The starting design is a nanobody modelled against the ribosome assembly RNA-binding protein YhbY, with all three CDR loops touching a site made of two helices and their neighbouring loops.

Target sequence: MITSKQRSFLKSLAHNLDPIVMIGKSGLTENIIKEMDICLETRELIKVKLQEGADLDPKETANIAAEKLGAEFVQAIGRKFVLYRYSKSQAKEGKQIVLPK

Starting nanobody: DVQLVESGGGSVQAGGSLRLSCAASGKTSNILLYGWFRQAPGKEREGVAAGSSSGSRKYYADSVKGRFTVSLDNAENTVYLQMNSLKPEDTALYYCAATKKLTSLRNWPTLFDYWGQGTQVTVSS

The predicted pose of the binder on its target:
């Protein structure tokens, strides 16, 4: 569970991120969840875009995805949302995002 | 690959309570949402309540909000629907449903891929 200070820090980092996971008409599928899992493991902080044909609410979709992935919901803006998850593999390489105390 | 079995239906007087159970078995680890639906004779199946697989997110139809509560016991893979202050219009065949995907928040019946056989709830005046 991240604090409000940590969430604000993650929001600032995410500001310039491009979406790397796209959700289309098929919605939040098992394959999309698997893709997010891989992306979280390699990047810790990811931005996801709901494409025009996706009939989903970004905030609700983000919360459901975060719950399934063991990730933190950071924000939803427009048709995009941001998730964070600590990655042990990135930490072992010294590449982890260091959260403020 | 997911089987759902409802229980707990029955007859009750108006104002009474019932608790429905839905036992899930099979490959349940990837379920995103469980849902409860109902269908009265001559009517279309309608969504009643839904909950995320962790139980942290819950959704209710306006007609049952404040009276019905969905809950989940992950240790038992069982979903519950607590129905309080029952009314004759709650009389229906109640179905448990589950989905491993989220395609639309508007068309709930088509969202769910796995369905139980249903359990009858009858509320008399």
């Amino acid at each position: 569970m991240i604090t409000s200070k940590q969430r604000s820090f993650l929001k600032s980092l995410a500001h310039n991120l491009d979406p790397i996971v796209m959700i289309g008409k098929s919605g939040l599928t098992e394959n999309i969840i698997k893709e997010m899992d891989i992306c979280l493991e390699t990047r810790e902080l990811i931005k996801v875009k709901l494409q025009e044909g996706a009939d989903l609410d970004p905030k609700e979709t983000a919360n459901i995805a975060a719950e399934k992935l063991g990730a933190e919901f950071v924000q939803a803006i427009g048709r995009k949302f941001v998730l964070y998850r600590y990655s042990k593999s990135q930490a072992k390489e010294g590449k982890q995002i260091v959260l403020p105390k | 690959d997911v089987q759902l079995v409802e229980s707990g239906g029955g007859s009750v007087q108006a104002g009474g309570s019932l608790r429905l159970s839905c036992a899930a078995s099979g490959k349940t680890s990837n379920i995103l949402l469980y849902g409860w639906f109902r269908q009265a004779p001559g009517k279309e199946r309608e969504g009643v309540a839904a909950g995320s697989s962790s139980g942290s997110r819950k959704y209710y139809a306006d007609s049952v909000k404040g009276r019905f509560t969905v809950s989940l016991d992950n240790a038992e893979n069982t979903v519950y629907l607590q129905m309080n202050s029952l009314k004759p219009e709650d009389t229906a065949l109640y179905y448990c449903a589950a989905t491993k995907k989220l395609t639309s928040l508007r068309n709930w019946p088509t969202l769910f891929d796995y369905w139980g056989q249903g359990t009858q709830v009858t509320v008399s005046s």

Residues are numbered sequentially along each chain, not by an antibody scheme. In CDR1, the backbones of S29 and I31 hydrogen-bond to target K68, N30 hydrogen-bonds to target E30, and L32 nestles among target L28, I33, I64 and K68. In CDR2, S52, S54 and S56 hydrogen-bond to target E67 and S53 to target K68, while R57 and Y59 meet target E60 with a salt bridge and a hydrogen bond. In CDR3, L102 pairs its backbone with that of target L28, and S104 and R106 engage target D55. This design is the first template, the running best on which edits are made. Every gain, loss or tie described here, like every structure, is a computed estimate rather than a measurement.

The first variant combines I31->V and L102->I, and it ranks higher than the template. Both positions keep their backbone hydrogen bonds, but the side chain at 102 moves from target L56 to target I64. Nearby, binder K101, T103 and L105 gain contacts with target T29, S26 and I64, respectively, while binder L32 loses target I33 and binder S52 loses its bond to target E67. A better-seated CDR3 may outweigh those losses, though neither edit can be credited alone. Both are carried forward.

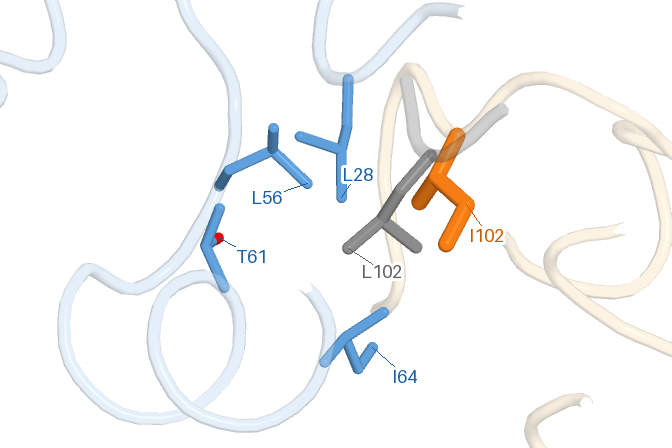
L102->I near target L28, L56, T61 and I64, with the old side chain gray, the new one orange and target residues blue. Here and below, any dashes link polar atoms that lie close in one sampled model; a bond that most other predictions lack is treated as absent in the text.

N30->K in CDR1 is predicted to weaken binding. In this template the asparagine rests against target E30, and lysine keeps that contact while adding a salt bridge. The contacts therefore do not explain the drop. One possibility is that the charge pair fails to repay the cost of desolvating and ordering a flexible side chain.

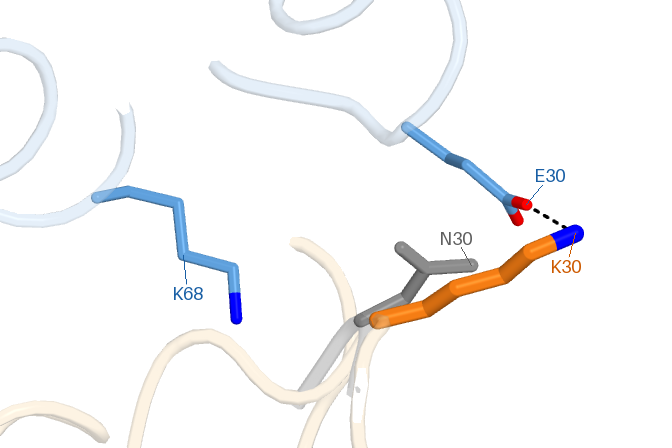
N30->K with target E30 and K68.

Making V31->T and S56->G together ranks much lower. In the template, V31 bonds to target K68 through its backbone and S56 bonds to target E67, but the variant cannot be placed reliably on the target. Threonine makes position 31 more polar, while glycine removes a hydroxyl and loosens CDR2. Either change could be responsible.

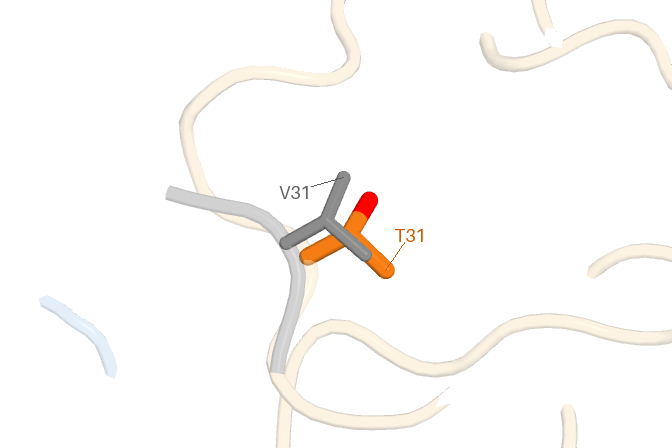
V31->T, with no target residue near enough to be drawn.

L32->V is predicted to weaken binding greatly. The CDR1 leucine lies against target L28 and K68, and with valine no dependable binding arrangement emerges. Valine is also hydrophobic, but it is shorter and branches closer to the backbone, so it probably cannot reach the same surface.

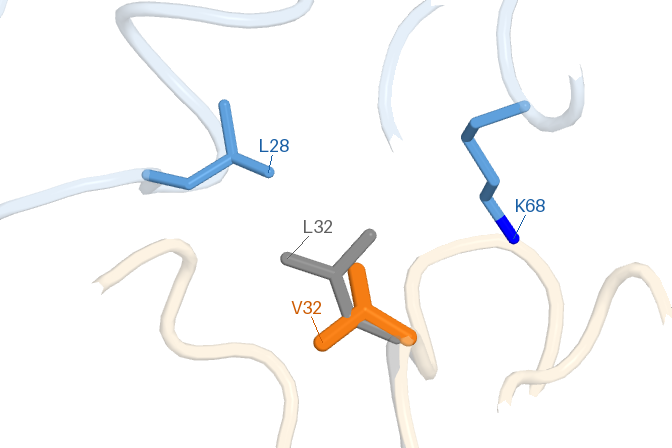
L32->V laid onto the template's pose, beside target L28 and K68.

With L32->P, the design ranks far lower. Its position on the target is again uncertain, leaving no new contacts to interpret. Proline lacks leucine's reach toward target L28 and K68, and its ring also restricts the backbone, which might disturb the neighbouring CDR1 hydrogen bonds.

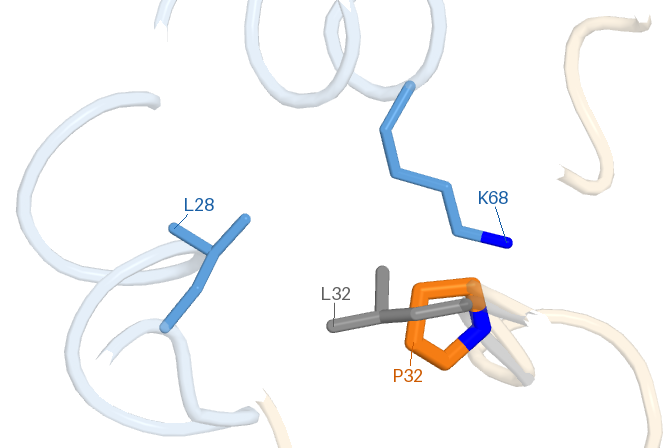
L32->P superimposed on the template's pose, with target L28 and K68.

In CDR2, S54->Y brings a large predicted weakening of binding. Serine sits against target E67 and hydrogen-bonds to it, whereas tyrosine finds no lasting partner. The nanobody shifts, and its Y59 and L105 both stop packing against target E60. A reasonable inference is that this turn lies too close to the helix to accommodate a bulky ring.

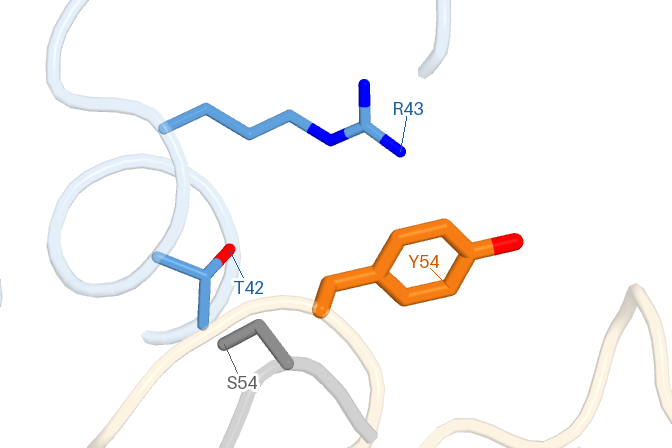
S54->Y with the old binder laid onto the new pose, near target T42 and R43.

The L32->Y variant ranks much lower than the template. Leucine's contacts with target L28 and K68 give way to a complex too uncertain to read. Tyrosine is larger, flatter and tipped with a hydroxyl. Taken with valine and proline, it suggests that this site selects for leucine's particular size and shape.

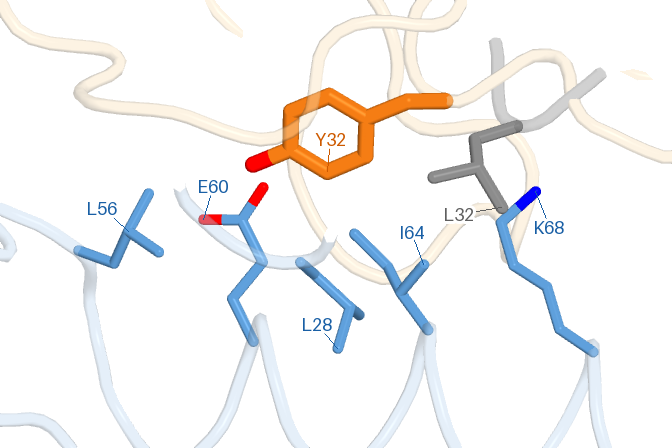
L32->Y among target L28, L56, E60, I64 and K68.

T103->Y in CDR3 is predicted to weaken binding sharply. Threonine rests on target S26, while tyrosine only grazes target S26, D55 and L56. Binder L105 gains backbone hydrogen bonds to target D55 and D57, and binder S52 regains target E67, but binder Y59 loses its packing on target E60. The ring may force an unfavourable adjustment of the loop. Extra hydrogen bonds do not by themselves make a better design.

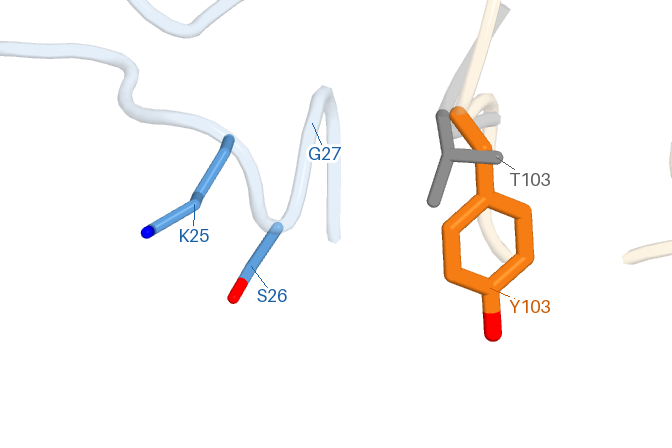
T103->Y beside target K25, S26 and G27.

Y59->H ranks far lower. The CDR2 tyrosine both leans on target E60 and hydrogen-bonds to it, and histidine hardly reaches that residue. Although binder S52 recovers its bond to target E67, binder T103 and S104 lose their packing on target S26 and D55. The length of tyrosine and the placement of its hydroxyl seem to matter more than simply having an aromatic ring.

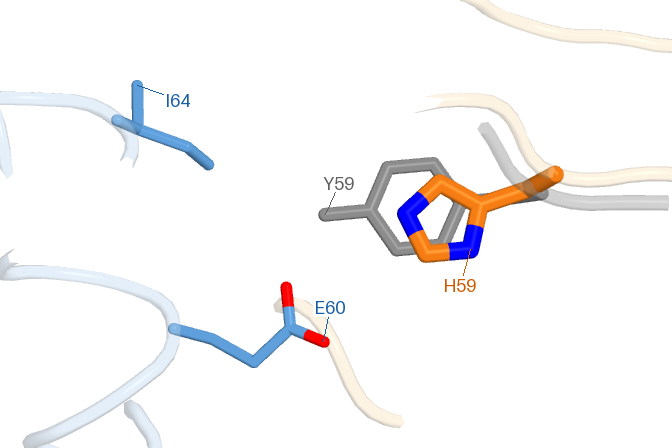
Y59->H with target E60 and I64.

Predicted binding weakens greatly with R106->F. This CDR3 arginine forms a salt bridge with target D55, whereas phenylalanine makes no consistent contact, and binder L105 also comes away from target I64. A nonpolar ring has little to offer a carboxylate, so the loop has probably lost an anchor.

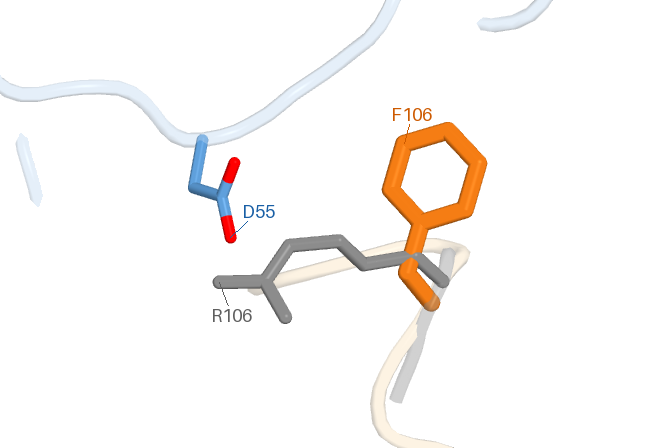
R106->F near target D55.

One position along, N107->Y also ranks much lower. Asparagine only brushes target D55, and tyrosine holds no contact, so direct interactions hardly account for so large a fall. Elsewhere, packing is lost between binder Y59 and target E60 and between binder T103 and target S26. The effect may be indirect, acting through the shape of CDR3.

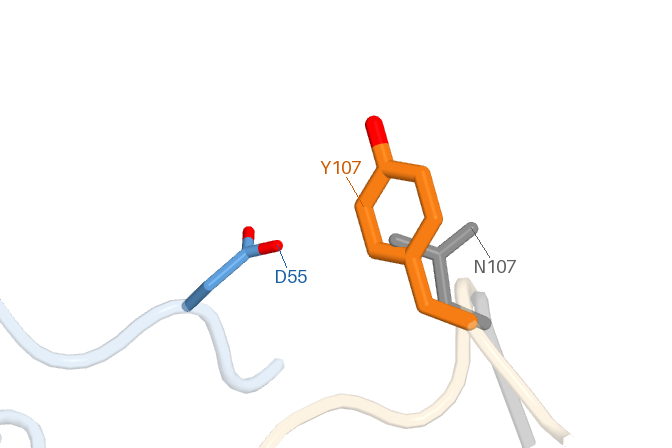
N107->Y with target D55.

R106->S is predicted to weaken binding by a wide margin. The salt bridge to target D55 dwindles to a glancing contact, and binder Y59 no longer lies against target E60. Serine is polar but short and uncharged. Since both a small polar residue and a large nonpolar one fare badly here, arginine's charge and reach are the likely requirements.

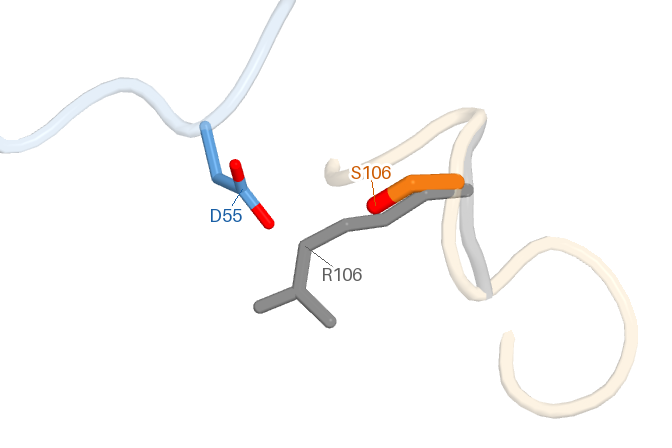
R106->S beside target D55.

Back in CDR1, N30->F ranks higher. Where asparagine touched only target E30, phenylalanine spreads across target E30, I33 and K34, although binder K100 loses its contact with target E30. Glutamate and lysine have hydrocarbon stems beneath their charged tips, and with isoleucine these can form a bed for a ring. Covering that surface appears more useful than pairing with a charge, as lysine did at this position. The F30 variant becomes the template.

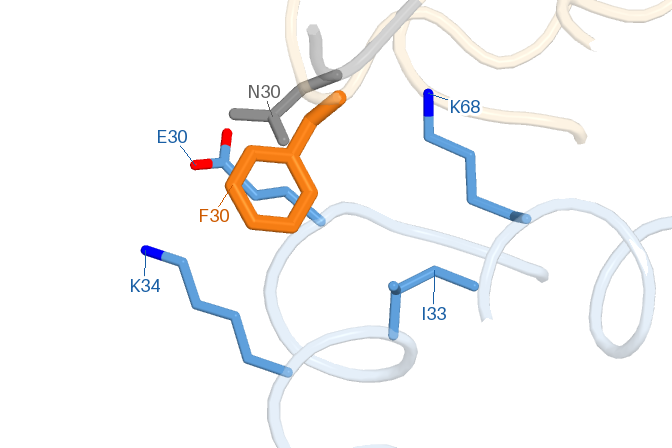
N30->F with target E30, I33, K34 and K68.

Pairing Y59->K with I102->P is predicted to weaken binding severely, and no trustworthy pose results. Lysine could in principle pair with target E60, but it gives up the ring and hydroxyl that met that residue. Proline has no backbone NH and may disrupt the pairing with target L28, as well as isoleucine's contact with target I64. The two effects cannot be separated.

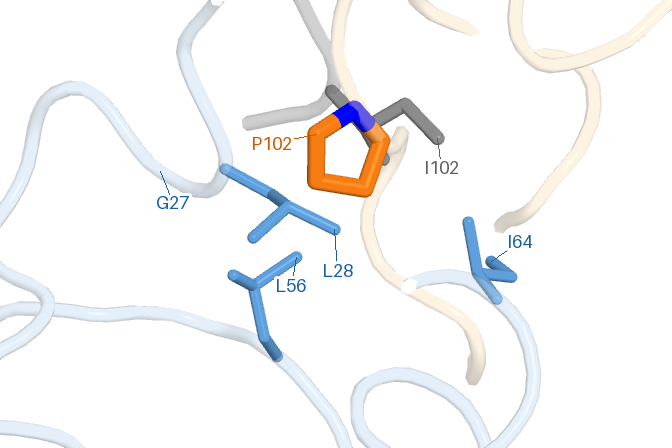
I102->P near target G27, L28, L56 and I64.

A variant carrying L32->Y and I102->F ranks far lower. In the template, L32 touches target L28, I33 and K68, while I102 bonds to target L28 and rests on target I64. With two rings directed at this small patch, the placement becomes unreliable, perhaps through crowding. Tyrosine at 32 was already very costly alone, so this says little about phenylalanine at 102.

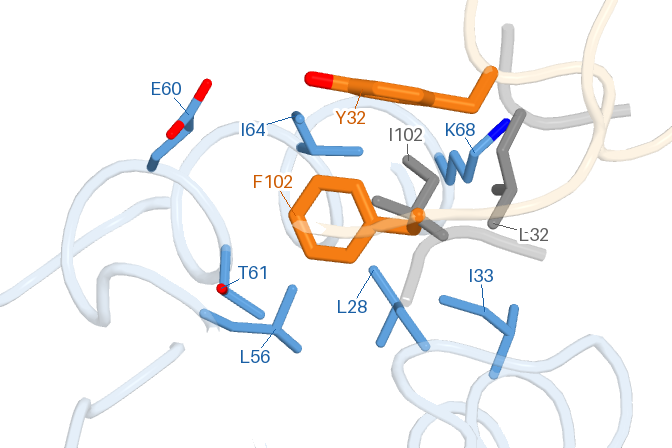
I102->F and L32->Y among target L28, I33, L56, E60, T61, I64 and K68.

S54->G is predicted to strengthen binding. Serine's hydrogen bond to target E67 is replaced by one from the glycine backbone. The backbones of binder G55 and S56 now bond to the same glutamate, and binder S52 regains its bond too. Glycine permits backbone angles that other residues disfavour, which plausibly lets the turn cup the carboxylate with its NH groups. This fits the poor showing of tyrosine here, and G54 joins the template.

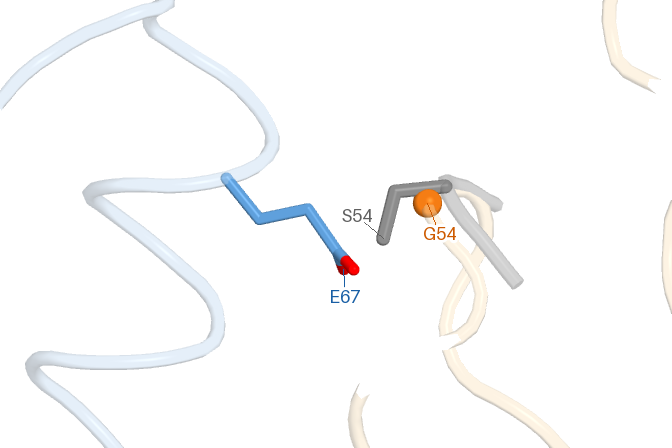
S54->G beside target E67.

S53->Y leaves the ranking about level. Serine's hydrogen bond to target K68 is exchanged for ring packing on target E67 and K68, and binder S56 also settles against target E67. The gained surface seems roughly to offset the lost bond. Position 53 tolerates a ring, but the template keeps serine.

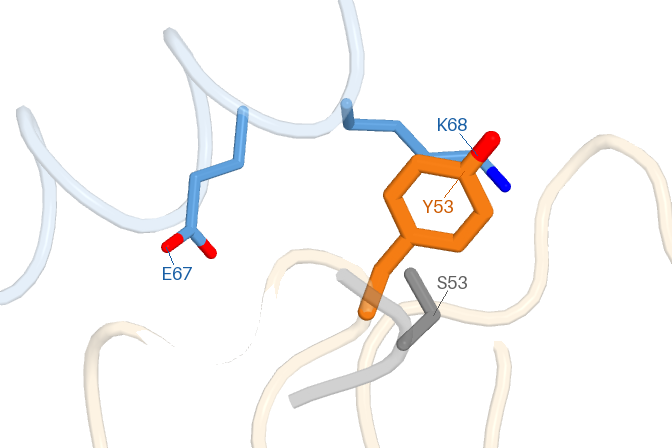
S53->Y with target E67 and K68.

Together, G54->I and Y59->D rank much lower. Isoleucine touches target E67 but lacks glycine's backbone bond to it, and binder G55 loses its bond as well. Aspartate keeps none of tyrosine's contacts with target E60 and may be repelled by its like charge. Both edits remove interactions, so the fall cannot be assigned to just one.

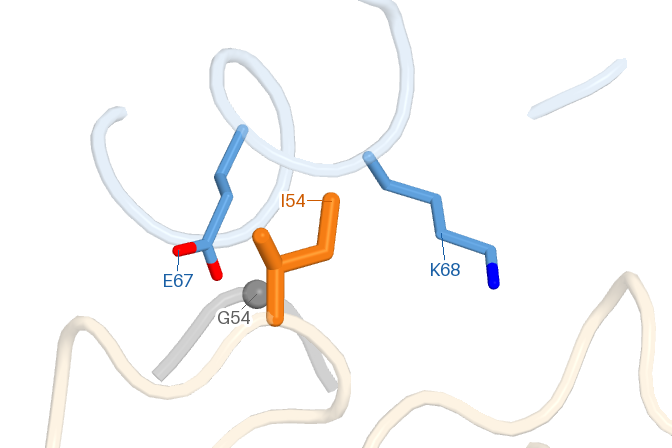
G54->I near target E67 and K68.

The best design overall carries I31->V, L102->I, N30->F and S54->G. It ranks far higher than the starting nanobody, and its interface is predicted with confidence.

Final nanobody: DVQLVESGGGSVQAGGSLRLSCAASGKTSFVLLYGWFRQAPGKEREGVAAGSSGGSRKYYADSVKGRFTVSLDNAENTVYLQMNSLKPEDTALYYCAATKKITSLRNWPTLFDYWGQGTQVTVSS

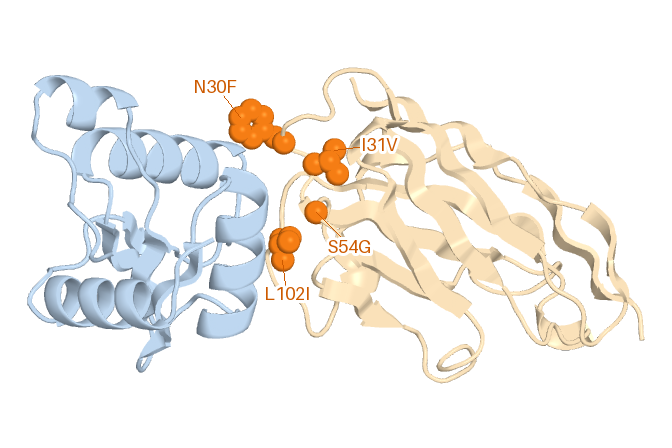
The whole final complex, with the target pale blue, the binder pale orange and side chains that differ from the start as orange spheres.

Against this target, the predictions favor closely fitted hydrophobic side chains at the centre of the site. Binder position 32 prefers leucine against target L28, I33 and K68, and position 30 benefits from phenylalanine across target E30, I33 and K34. Isoleucine at 102, introduced together with valine at 31, rests on target I64 while its backbone pairs with target L28.

Around that centre, each charged target residue has its preferred partners. Target E67 suits a compact CDR2 turn with glycine at 54, target E60 takes binder Y59 alongside R57, and target D55 calls for the long, positive side chain of binder R106. Target K68 is held by the CDR1 backbone, with either serine or tyrosine at binder position 53.

The predictions argue against shortening, stiffening or enlarging binder L32, putting lysine at 30, replacing Y59 or R106, and placing tyrosine at 54, 103 or 107. They favor added bulk only where a target surface lies ready to receive it and the existing polar anchors stay in place.